Antibody variants against a Pseudomonas phage tail assembly chaperone-like domain-containing protein

The surface covered by this antibody Fv was a helical face of a Pseudomonas phage tail assembly chaperone-like domain-containing protein, where arginines and a few aspartates lay around a leucine-rich patch.

Target sequence: MMKALIQDGAVVGFVTGDAMGERLPEGLPVGVGWRFERGVFSAPIDAPLPGVSLLVERAWRDGELAQWLWLRDRHRDQLDLAVDTTLTSEQFSALLIYLQALRDWPQSNAFPDVSARPMPPTFLEQMRMDQ

Starting antibody: VH: QVQLVQSGAEVKKPGASVKVSCKAFGYTFTYYNMHWVRQAPGQGLEWVGWINVFLDKTNYAQKFQGRVTMTRDTSISTAYMELSRLRSDDTAVYYCARDDDMAYYFDIWGQGTMVTVSS VL: DIQMTQSPSSVSASVGDRVTIACRASESIEDDLNWYQQRPGKAPQLLIYAADNLHSGVPSRFSGSGSGTDFTLTINSLQPEDFATYYCQQYFDGQWTFGGGTKLEIK

Predicted complex (target, then binder):
């Protein structure tokens, strides 16, 4: 039986088994970021509770790293094989700067403000659009 | 073979500075980050900071902010840690350790450099 | 700052025993936890990364488990070479904090 973990009036995760948690209502799509007050789950309206914002923004950062890491691996493989690289050295440096900024993002004072996210270099946004 | 080889033991007086070197062998130096970790005699491990070798960007543990400088020379595949205003509780073995940065762990360590600070 | 507490600080065991070592974080670190082994007079060596993944070349008698705040390292069927000090390490907040260590001694 799945139960919701509540912190500061919000759903921050789920557990099963004998762990402490709040039972989920049948048919209600309770998710991370939902509010729990006086025994009642309600969907987030405009602003999720602070703990939920941190979890969601870390997940975005992790997804962004996962999306672009293969470019670093490919570039290094191409250098090791002494073949022409697909990225220019300038593009590769910009990629590494972006990946590092992503790794540092959770430690930033602006975290988890979406408007202050590290900005990808232009060629990455173009690759995303061409997919 | 992949290895990190550190400079030899140092004996310093309080107030002095020490600079420890860590030379990389057997891998592309700029593909990995370098961490520094110390261990006082009979004590546990303590993280000092790290340098992104490619970008030349550093991050230091709060305790060492303002006293530590980490640098590298990519032409000789060598990282450096300099600790200033030494005190007796800085006596420790100082390790360099290579970071596989996407997995966030230290897979290769240097042999350690003993730094002794005594009056 | 995230504090890492290891327990016990030392344990005595015999070859062939099963040993479990605990590590507790002062706040949730998800699975951002590594385990290292340090033999006397040697540099540490990586055992486990991201809570439960064995590093290449580490014997299968080692296993890690846990998430959030409570983590364990388990050694099944202790061997003579396993008598060492074990450290957990978190990296969740960009500060690479080690636990205080657990010394595993021969009984």
């Amino acid at each position: 039986m799945m139960k919701a973990l509540i912190q500061d009036g919000a759903v921050v995760g789920f557990v099963t088994g004998d762990a402490m948690g709040e039972r989920l209502p049948e048919g209600l799509p309770v998710g991370v970021g939902w509010r729990f007050e006086r025994g009642v789950f309600s969907a987030p309206i405009d602003a999720p509770l602070p703990g939920v914002s941190l979890l969601v923004e870390r997940a975005w950062r992790d997804g962004e790293l996962a999306q672009w890491l293969w470019l670093r691996d490919r570039h290094r493989d191409q250098l090791d094989l002494a073949v022409d690289t697909t990225l220019t050295s300038e593009q590769f440096s910009a990629l590494l700067i972006y990946l590092q900024a992503l790794r540092d993002w959770p430690q930033s004072n602006a975290f988890p403000d979406v408007s202050a996210r590290p900005m990808p270099p232009t060629f990455l946004e173009q690759m995303r659009m061409d997919q | 073979q992949v290895q990190l080889v550190q400079s030899g033991a140092e004996v310093k007086k309080p107030g002095a500075s020490v600079k420890v070197s860590c030379k990389a062998f057997g891998y592309t130096f700029t593909y990995y980050n370098m961490h520094w970790v110390r261990q006082a005699p009979g004590q546990g491990l303590e993280w000092v900071g790290w340098i992104n070798v490619f970008l030349d960007k550093t991050n230091y543990a709060q305790k060492f902010q303002g006293r530590v400088t980490m640098t590298r020379d990519t032409s000789i595949s060598t990282a450096y840690m300099e600790l200033s205003r030494l005190r007796s509780d800085d006596t420790a073995v100082y390790y360099c350790a290579r970071d596989d940065d996407m997995a966030y762990y230290f897979d290769i360590w240097g042999q350690g450099t003993m730094v002794t600070v005594s009056s | 700052d995230i504090q890492m507490t290891q327990s016990p600080s030392s344990v005595s065991a015999s070859v062939g025993d099963r040993v479990t070592i605990a590590c507790r974080a002062s706040e949730s670190i998800e699975d951002d936890l590594n385990w290292y082994q340090q033999r006397p007079g040697k540099a540490p060596q990586l055992l486990i990364y991201a809570a439960d993944n064995l590093h290449s070349g580490v014997p299968s008698r080692f296993s890690g488990s846990g998430s959030g705040t409570d983590f364990t390292l388990t050694i099944n069927s202790l061997q003579p070479e396993d008598f060492a000090t074990y450290y957990c390490q978190q990296y969740f907040d960009g500060q690479w904090t080690f636990g205080g260590g657990t010394k595993l001694e021969i009984k």

All structures and binding effects described here came from computation rather than measurement. Residues are numbered sequentially along each chain, not by an antibody scheme. Each candidate was made from the current lead, initially the starting antibody, and compared with it.

1. The first candidate combined heavy-chain M102L with light-chain D32S. M102, in CDR-H3, had rested against target L65, L69 and R103, while D32, in CDR-L1, had formed a salt bridge with target R58. The predicted verdict was strongly detrimental, and the edits were dropped. No reliable binding pose emerged, so the cost of a branched side chain could not be separated from that of a lost charge.

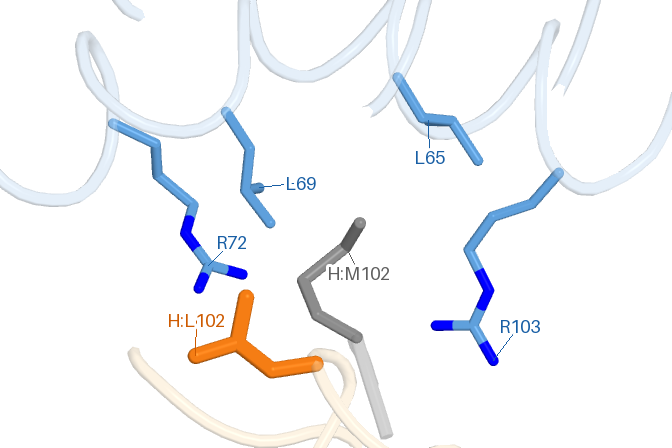
Heavy-chain M102L beside target L65, L69, R72 and R103, with the old side chain gray, the new one orange and target residues blue. Dashes in these pictures mark polar contacts in a single prediction; only those that persist from model to model count as bonds in the text.

2. Light-chain D93N changed a CDR-L3 aspartate that only grazed target Q107. For this variant, predicted affinity held steady, and the current lead stayed. The asparagine brushed Q107 just as lightly, suggesting that the charge at this peripheral position mattered little.

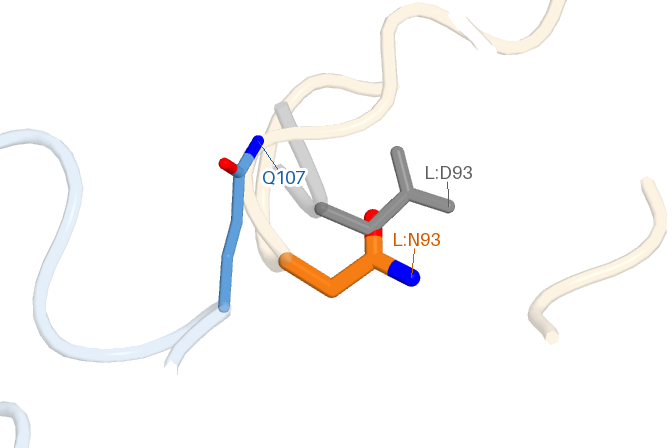
Light-chain D93N beside target Q107.

3. Heavy-chain F54V replaced a CDR-H2 ring that lay across target F92, S93 and L96. Against the target, the edit made for a worse predicted binder and was not kept. Valine reached only L96, so the likely cost was hydrophobic contact given up with nothing gained in return.

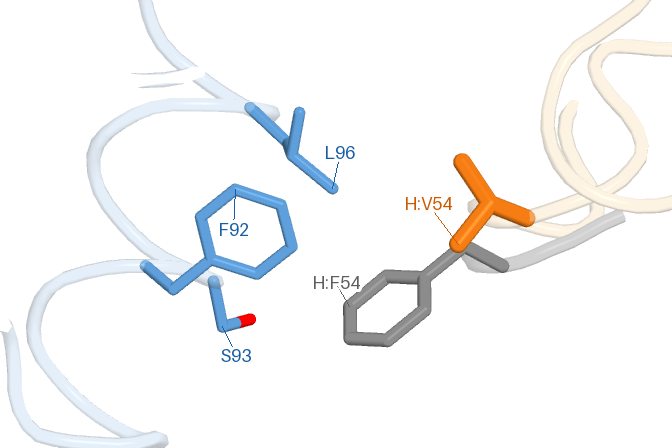
Heavy-chain F54V with target F92, S93 and L96.

4. Heavy-chain D101E and M102I altered neighbours in CDR-H3. D101 had paired with target R72, and M102 had touched target L65, L69 and R103. Carrying both edits, the antibody formed a weaker modelled interaction than the current lead, which stood. E101 lay against target R103 without the R72 salt bridge, and I102 retained only L69. Preserving charge and hydrophobicity was apparently insufficient when length and branching changed, though either edit could have been responsible.

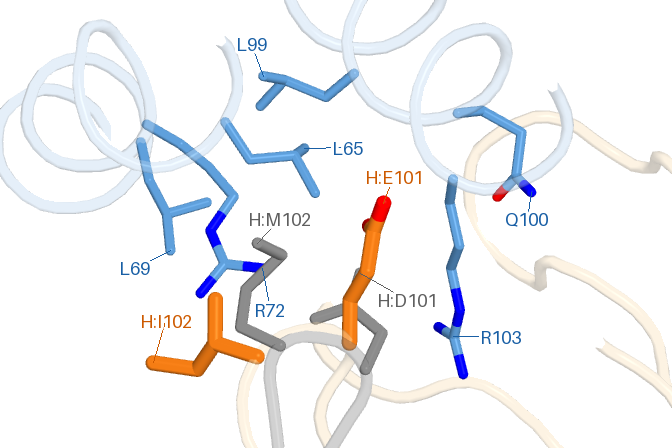
Heavy-chain D101E and M102I among target L65, L69, R72, L99, Q100 and R103.

5. Heavy-chain Y104N exchanged a CDR-H3 tyrosine that leaned on target R103 for a small amide. What this did to predicted binding was improve it, and the candidate became the current lead. N104 made a hydrogen bond to R103. An amide oxygen is a good acceptor for arginine, and in this version of the loop that bond probably served better than the ring's packing.

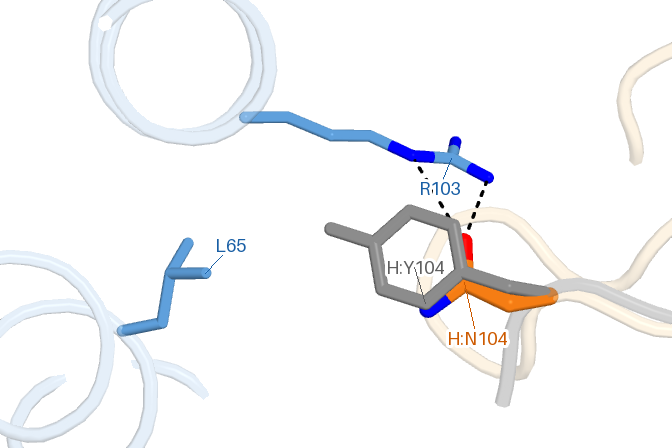
Heavy-chain Y104N near target L65 and R103.

6. Heavy-chain L55D put a carboxylate in CDR-H2 where leucine had nestled against target L96, I97 and Q100. The computed effect was severely detrimental, and the edit was discarded. The antibody could not be placed with confidence. A plausible reason is that aspartate lost the hydrophobic contact and would have had to shed water beside nonpolar side chains.

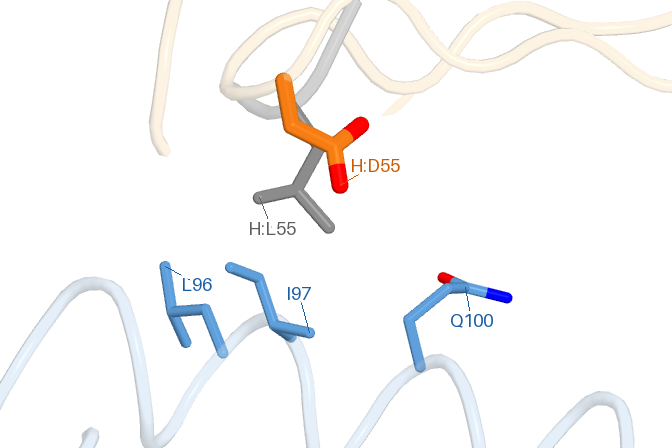
Heavy-chain L55D laid onto the earlier design's pose, with target L96, I97 and Q100.

7. Heavy-chain T28Y came with heavy-chain D101M. T28, in CDR-H1, had no persistent target contact, whereas D101 had a salt bridge to target R72 and a backbone hydrogen bond to target R103. Predicted affinity declined sharply, and the current lead was retained. There was no trustworthy pose to inspect. Loss of the salt bridge was the more obvious suspect, but the added tyrosine was not tested alone.

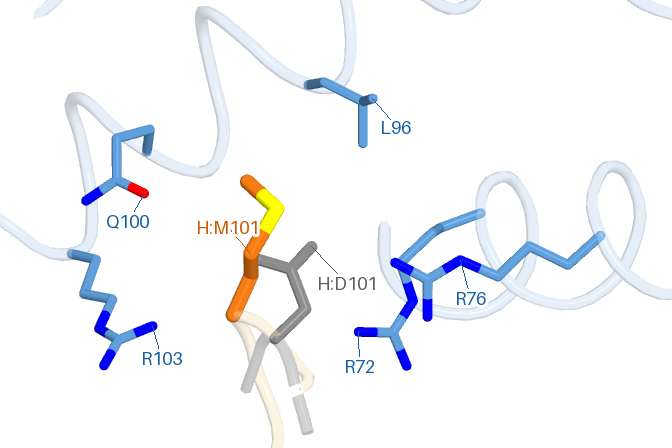
Heavy-chain D101M with target R72, R76, L96, Q100 and R103.

8. Heavy-chain Y31D was paired with light-chain D93N. Y31, in CDR-H1, had lain along target R76 and hydrogen-bonded to target D80, while D93 had skimmed target Q107. The pair made for a far worse predicted binder and was set aside. Its pose was uncertain, but D93N alone had been neutral, which pointed to Y31D. Aspartate would have removed the ring and may have been repelled by target D80.

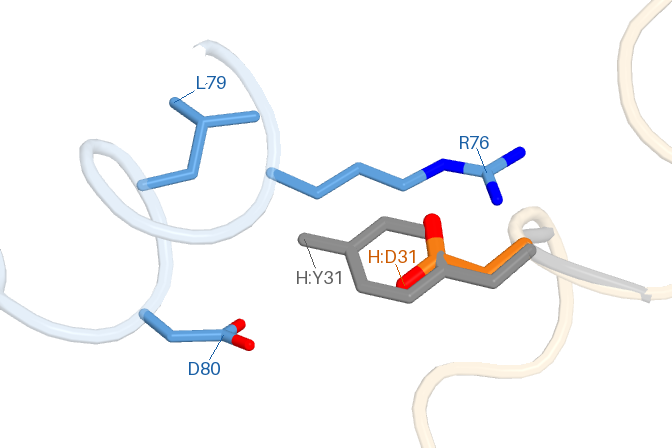
Heavy-chain Y31D laid onto the earlier design's pose, with target R76, L79 and D80.

9. Heavy-chain K57T and N104Y replaced a CDR-H2 lysine salt-bridged to target D104 and the asparagine bonded to target R103. With these edits, the modelled interaction was weaker than the current lead's, so neither was kept. T57 made no lasting contact, and Y104 again packed against R103. Heavy-chain N59 gained a hydrogen bond to target Q107, while heavy-chain D100 lost a salt bridge to target R72. Because N104Y undid the earlier gain, the lysine's own contribution remained unclear.

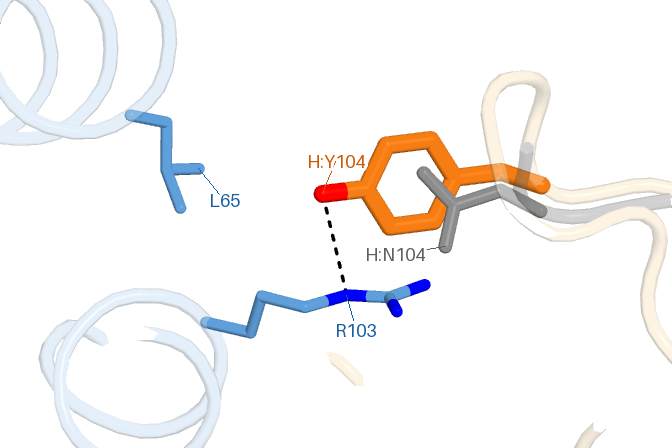
Heavy-chain N104Y near target L65 and R103.

10. Heavy-chain D101F and M102L came next. D101 had bonded to target R72 and R103, and M102 in the current lead touched target L65, L69 and L99. The effect on predicted binding was to reduce it greatly, and both were dropped. F101 kept the backbone bond to R103 but traded the salt bridge for contact with target L99 and Q100, while L102 retained L65 and L69. Heavy-chain Y31 gained packing against target L79, F92 and L96 but lost its bond to D80, and heavy-chain F54 left target F92. The added hydrophobic contact apparently did not repay these losses.

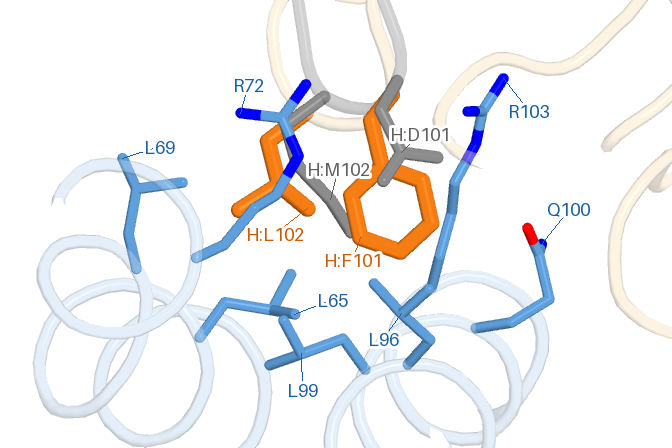
Heavy-chain D101F and M102L among target L65, L69, R72, L96, L99, Q100 and R103.

11. Heavy-chain N52T and M102V changed a CDR-H2 asparagine hydrogen-bonded to target Q100 and the methionine lying against target L65, L69 and L99. The prediction was heavily unfavorable, leaving the current lead in place. T52 touched Q100 without the bond, V102 met target L69 and R72, and light-chain D32 lost its salt bridge to target R58. Shorter reach at either edited position could have explained the decline.

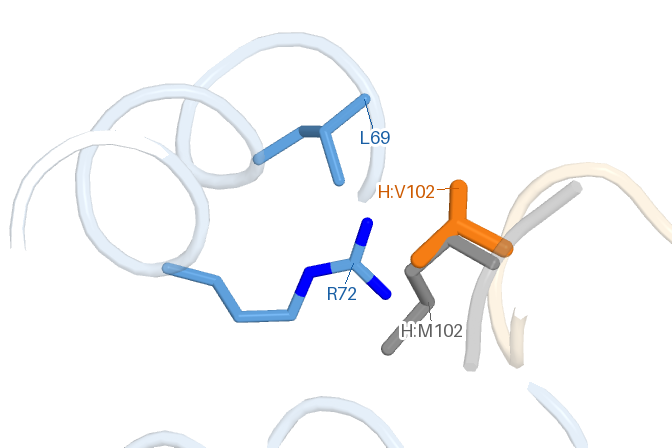
Heavy-chain M102V with target L69 and R72, the old binder laid onto the new pose.

12. Heavy-chain F54G and D99S replaced the ring covering target F92, S93 and L96 and a CDR-H3 aspartate salt-bridged to target R103. For this variant, predicted affinity improved, and it became the current lead. Neither new residue held a steady target contact, but heavy-chain M102 and A103 gained backbone hydrogen bonds to target R103. CDR-H3 may have settled more favorably around that arginine, outweighing the lost contacts, although neither edit could be credited alone.

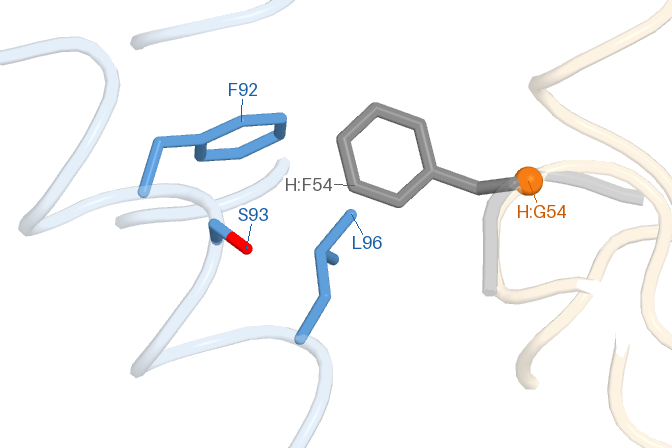
Heavy-chain F54G with target F92, S93 and L96.

13. Heavy-chain N104Y was combined with light-chain W96Y. N104 had hydrogen-bonded to target R103, while W96, in CDR-L3, had no consistent target contact. Together they made for a better predicted binder and were carried forward. The pose shifted, with Y104 resting on R103 and Y96 just reaching it. Heavy-chain Y31 gained a backbone hydrogen bond to target R76, and light-chain D32 lost its salt bridge to target R58. Tyrosine had fared worse than asparagine earlier, so its value probably depended on its surroundings, perhaps including the smaller light-chain ring.

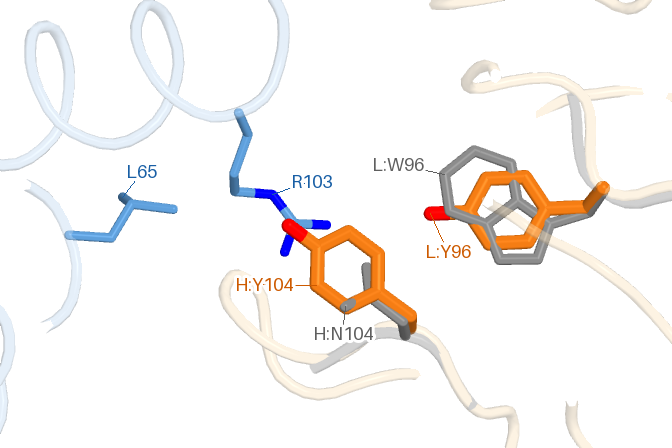
Heavy-chain N104Y and light-chain W96Y with target L65 and R103, the old binder laid onto the new pose.

14. Heavy-chain Y104L and light-chain S28R changed the ring against target R103 and a CDR-L1 serine with no stable target contact. Carrying them, the antibody formed a much weaker predicted interaction than the current lead, which was retained. No dependable pose was available to explain this. Leucine may have suited R103 poorly, or the added positive charge may have been unwelcome near an arginine-rich surface.

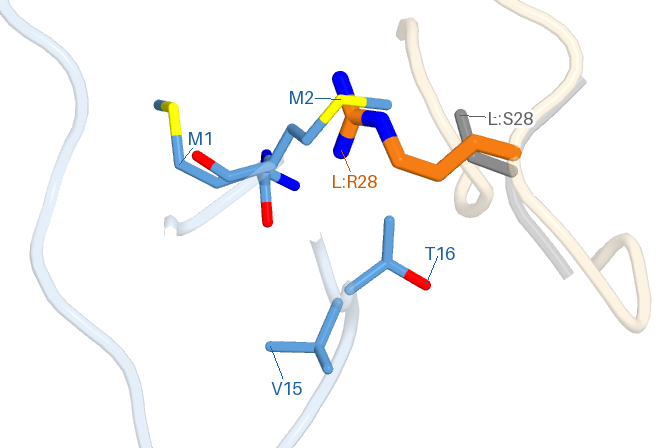
Light-chain S28R laid onto the earlier design's pose, with target M1, M2, V15 and T16.

15. Heavy-chain D100E and Y104W enlarged the acid paired with target R72 and the ring resting on target R103. What this did to predicted binding was essentially nothing, and the current lead stayed. E100 kept the salt bridge and W104 the packing, although the pose shifted and heavy-chain Y31 lost its backbone bond to target R76. Retaining an acid and an aromatic probably made the pair tolerable.

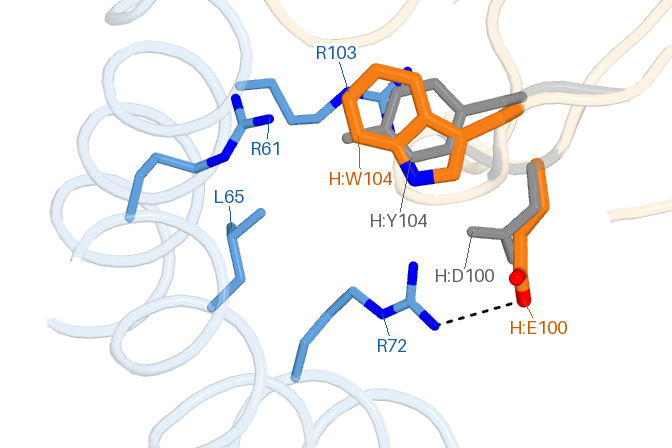
Heavy-chain Y104W and D100E with target R61, L65, R72 and R103, the old binder laid onto the new pose.

The best design overall was candidate 13, with a confidently modelled interface and far better predicted binding than the start. It carried heavy-chain F54G and D99S and light-chain W96Y, with heavy-chain position 104 back at its original tyrosine.

Final antibody: VH: QVQLVQSGAEVKKPGASVKVSCKAFGYTFTYYNMHWVRQAPGQGLEWVGWINVGLDKTNYAQKFQGRVTMTRDTSISTAYMELSRLRSDDTAVYYCARSDDMAYYFDIWGQGTMVTVSS VL: DIQMTQSPSSVSASVGDRVTIACRASESIEDDLNWYQQRPGKAPQLLIYAADNLHSGVPSRFSGSGSGTDFTLTINSLQPEDFATYYCQQYFDGQYTFGGGTKLEIK

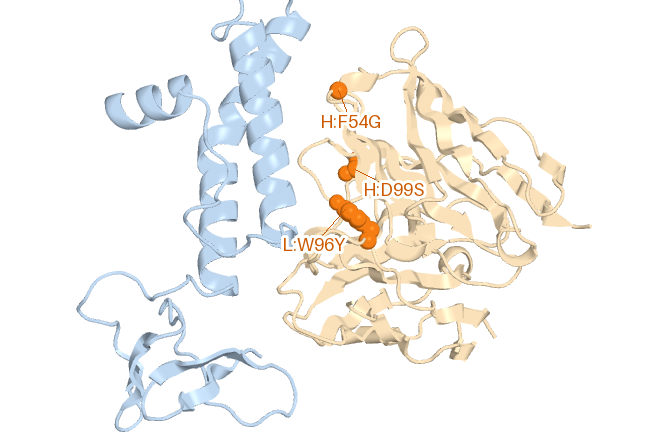
The final complex, with the target pale blue, the binder pale orange and side chains that differ from the start as orange spheres.

Against this target, the predictions favored a CDR-H3 fitted to target R72 and R103. That meant an acid at heavy-chain 100 for R72, aspartate at 101 for R72 and R76, flexible methionine at 102 against target L69 and L99, and backbone hydrogen bonds to R103. Heavy-chain 104 could meet R103 with an amide or an aromatic ring, depending on its surroundings.

Around that centre, the predictions favored heavy-chain Y31 against target R76 and D80, and hydrophobic heavy-chain L55 against target L96 and I97. The best design also kept the heavy-chain N52 amide for target Q100, the heavy-chain K57 charge for target D104, and the light-chain F92 ring on target R58, though none was tested alone. Candidates with aspartate at heavy-chain 31 or 55, or with replacements at heavy-chain 101 or 102, were disfavored. Not every contact needed preserving: the heavy-chain F54 ring and the salt bridges from heavy-chain D99 and light-chain D32 were given up in favored candidates that gained backbone hydrogen bonds elsewhere.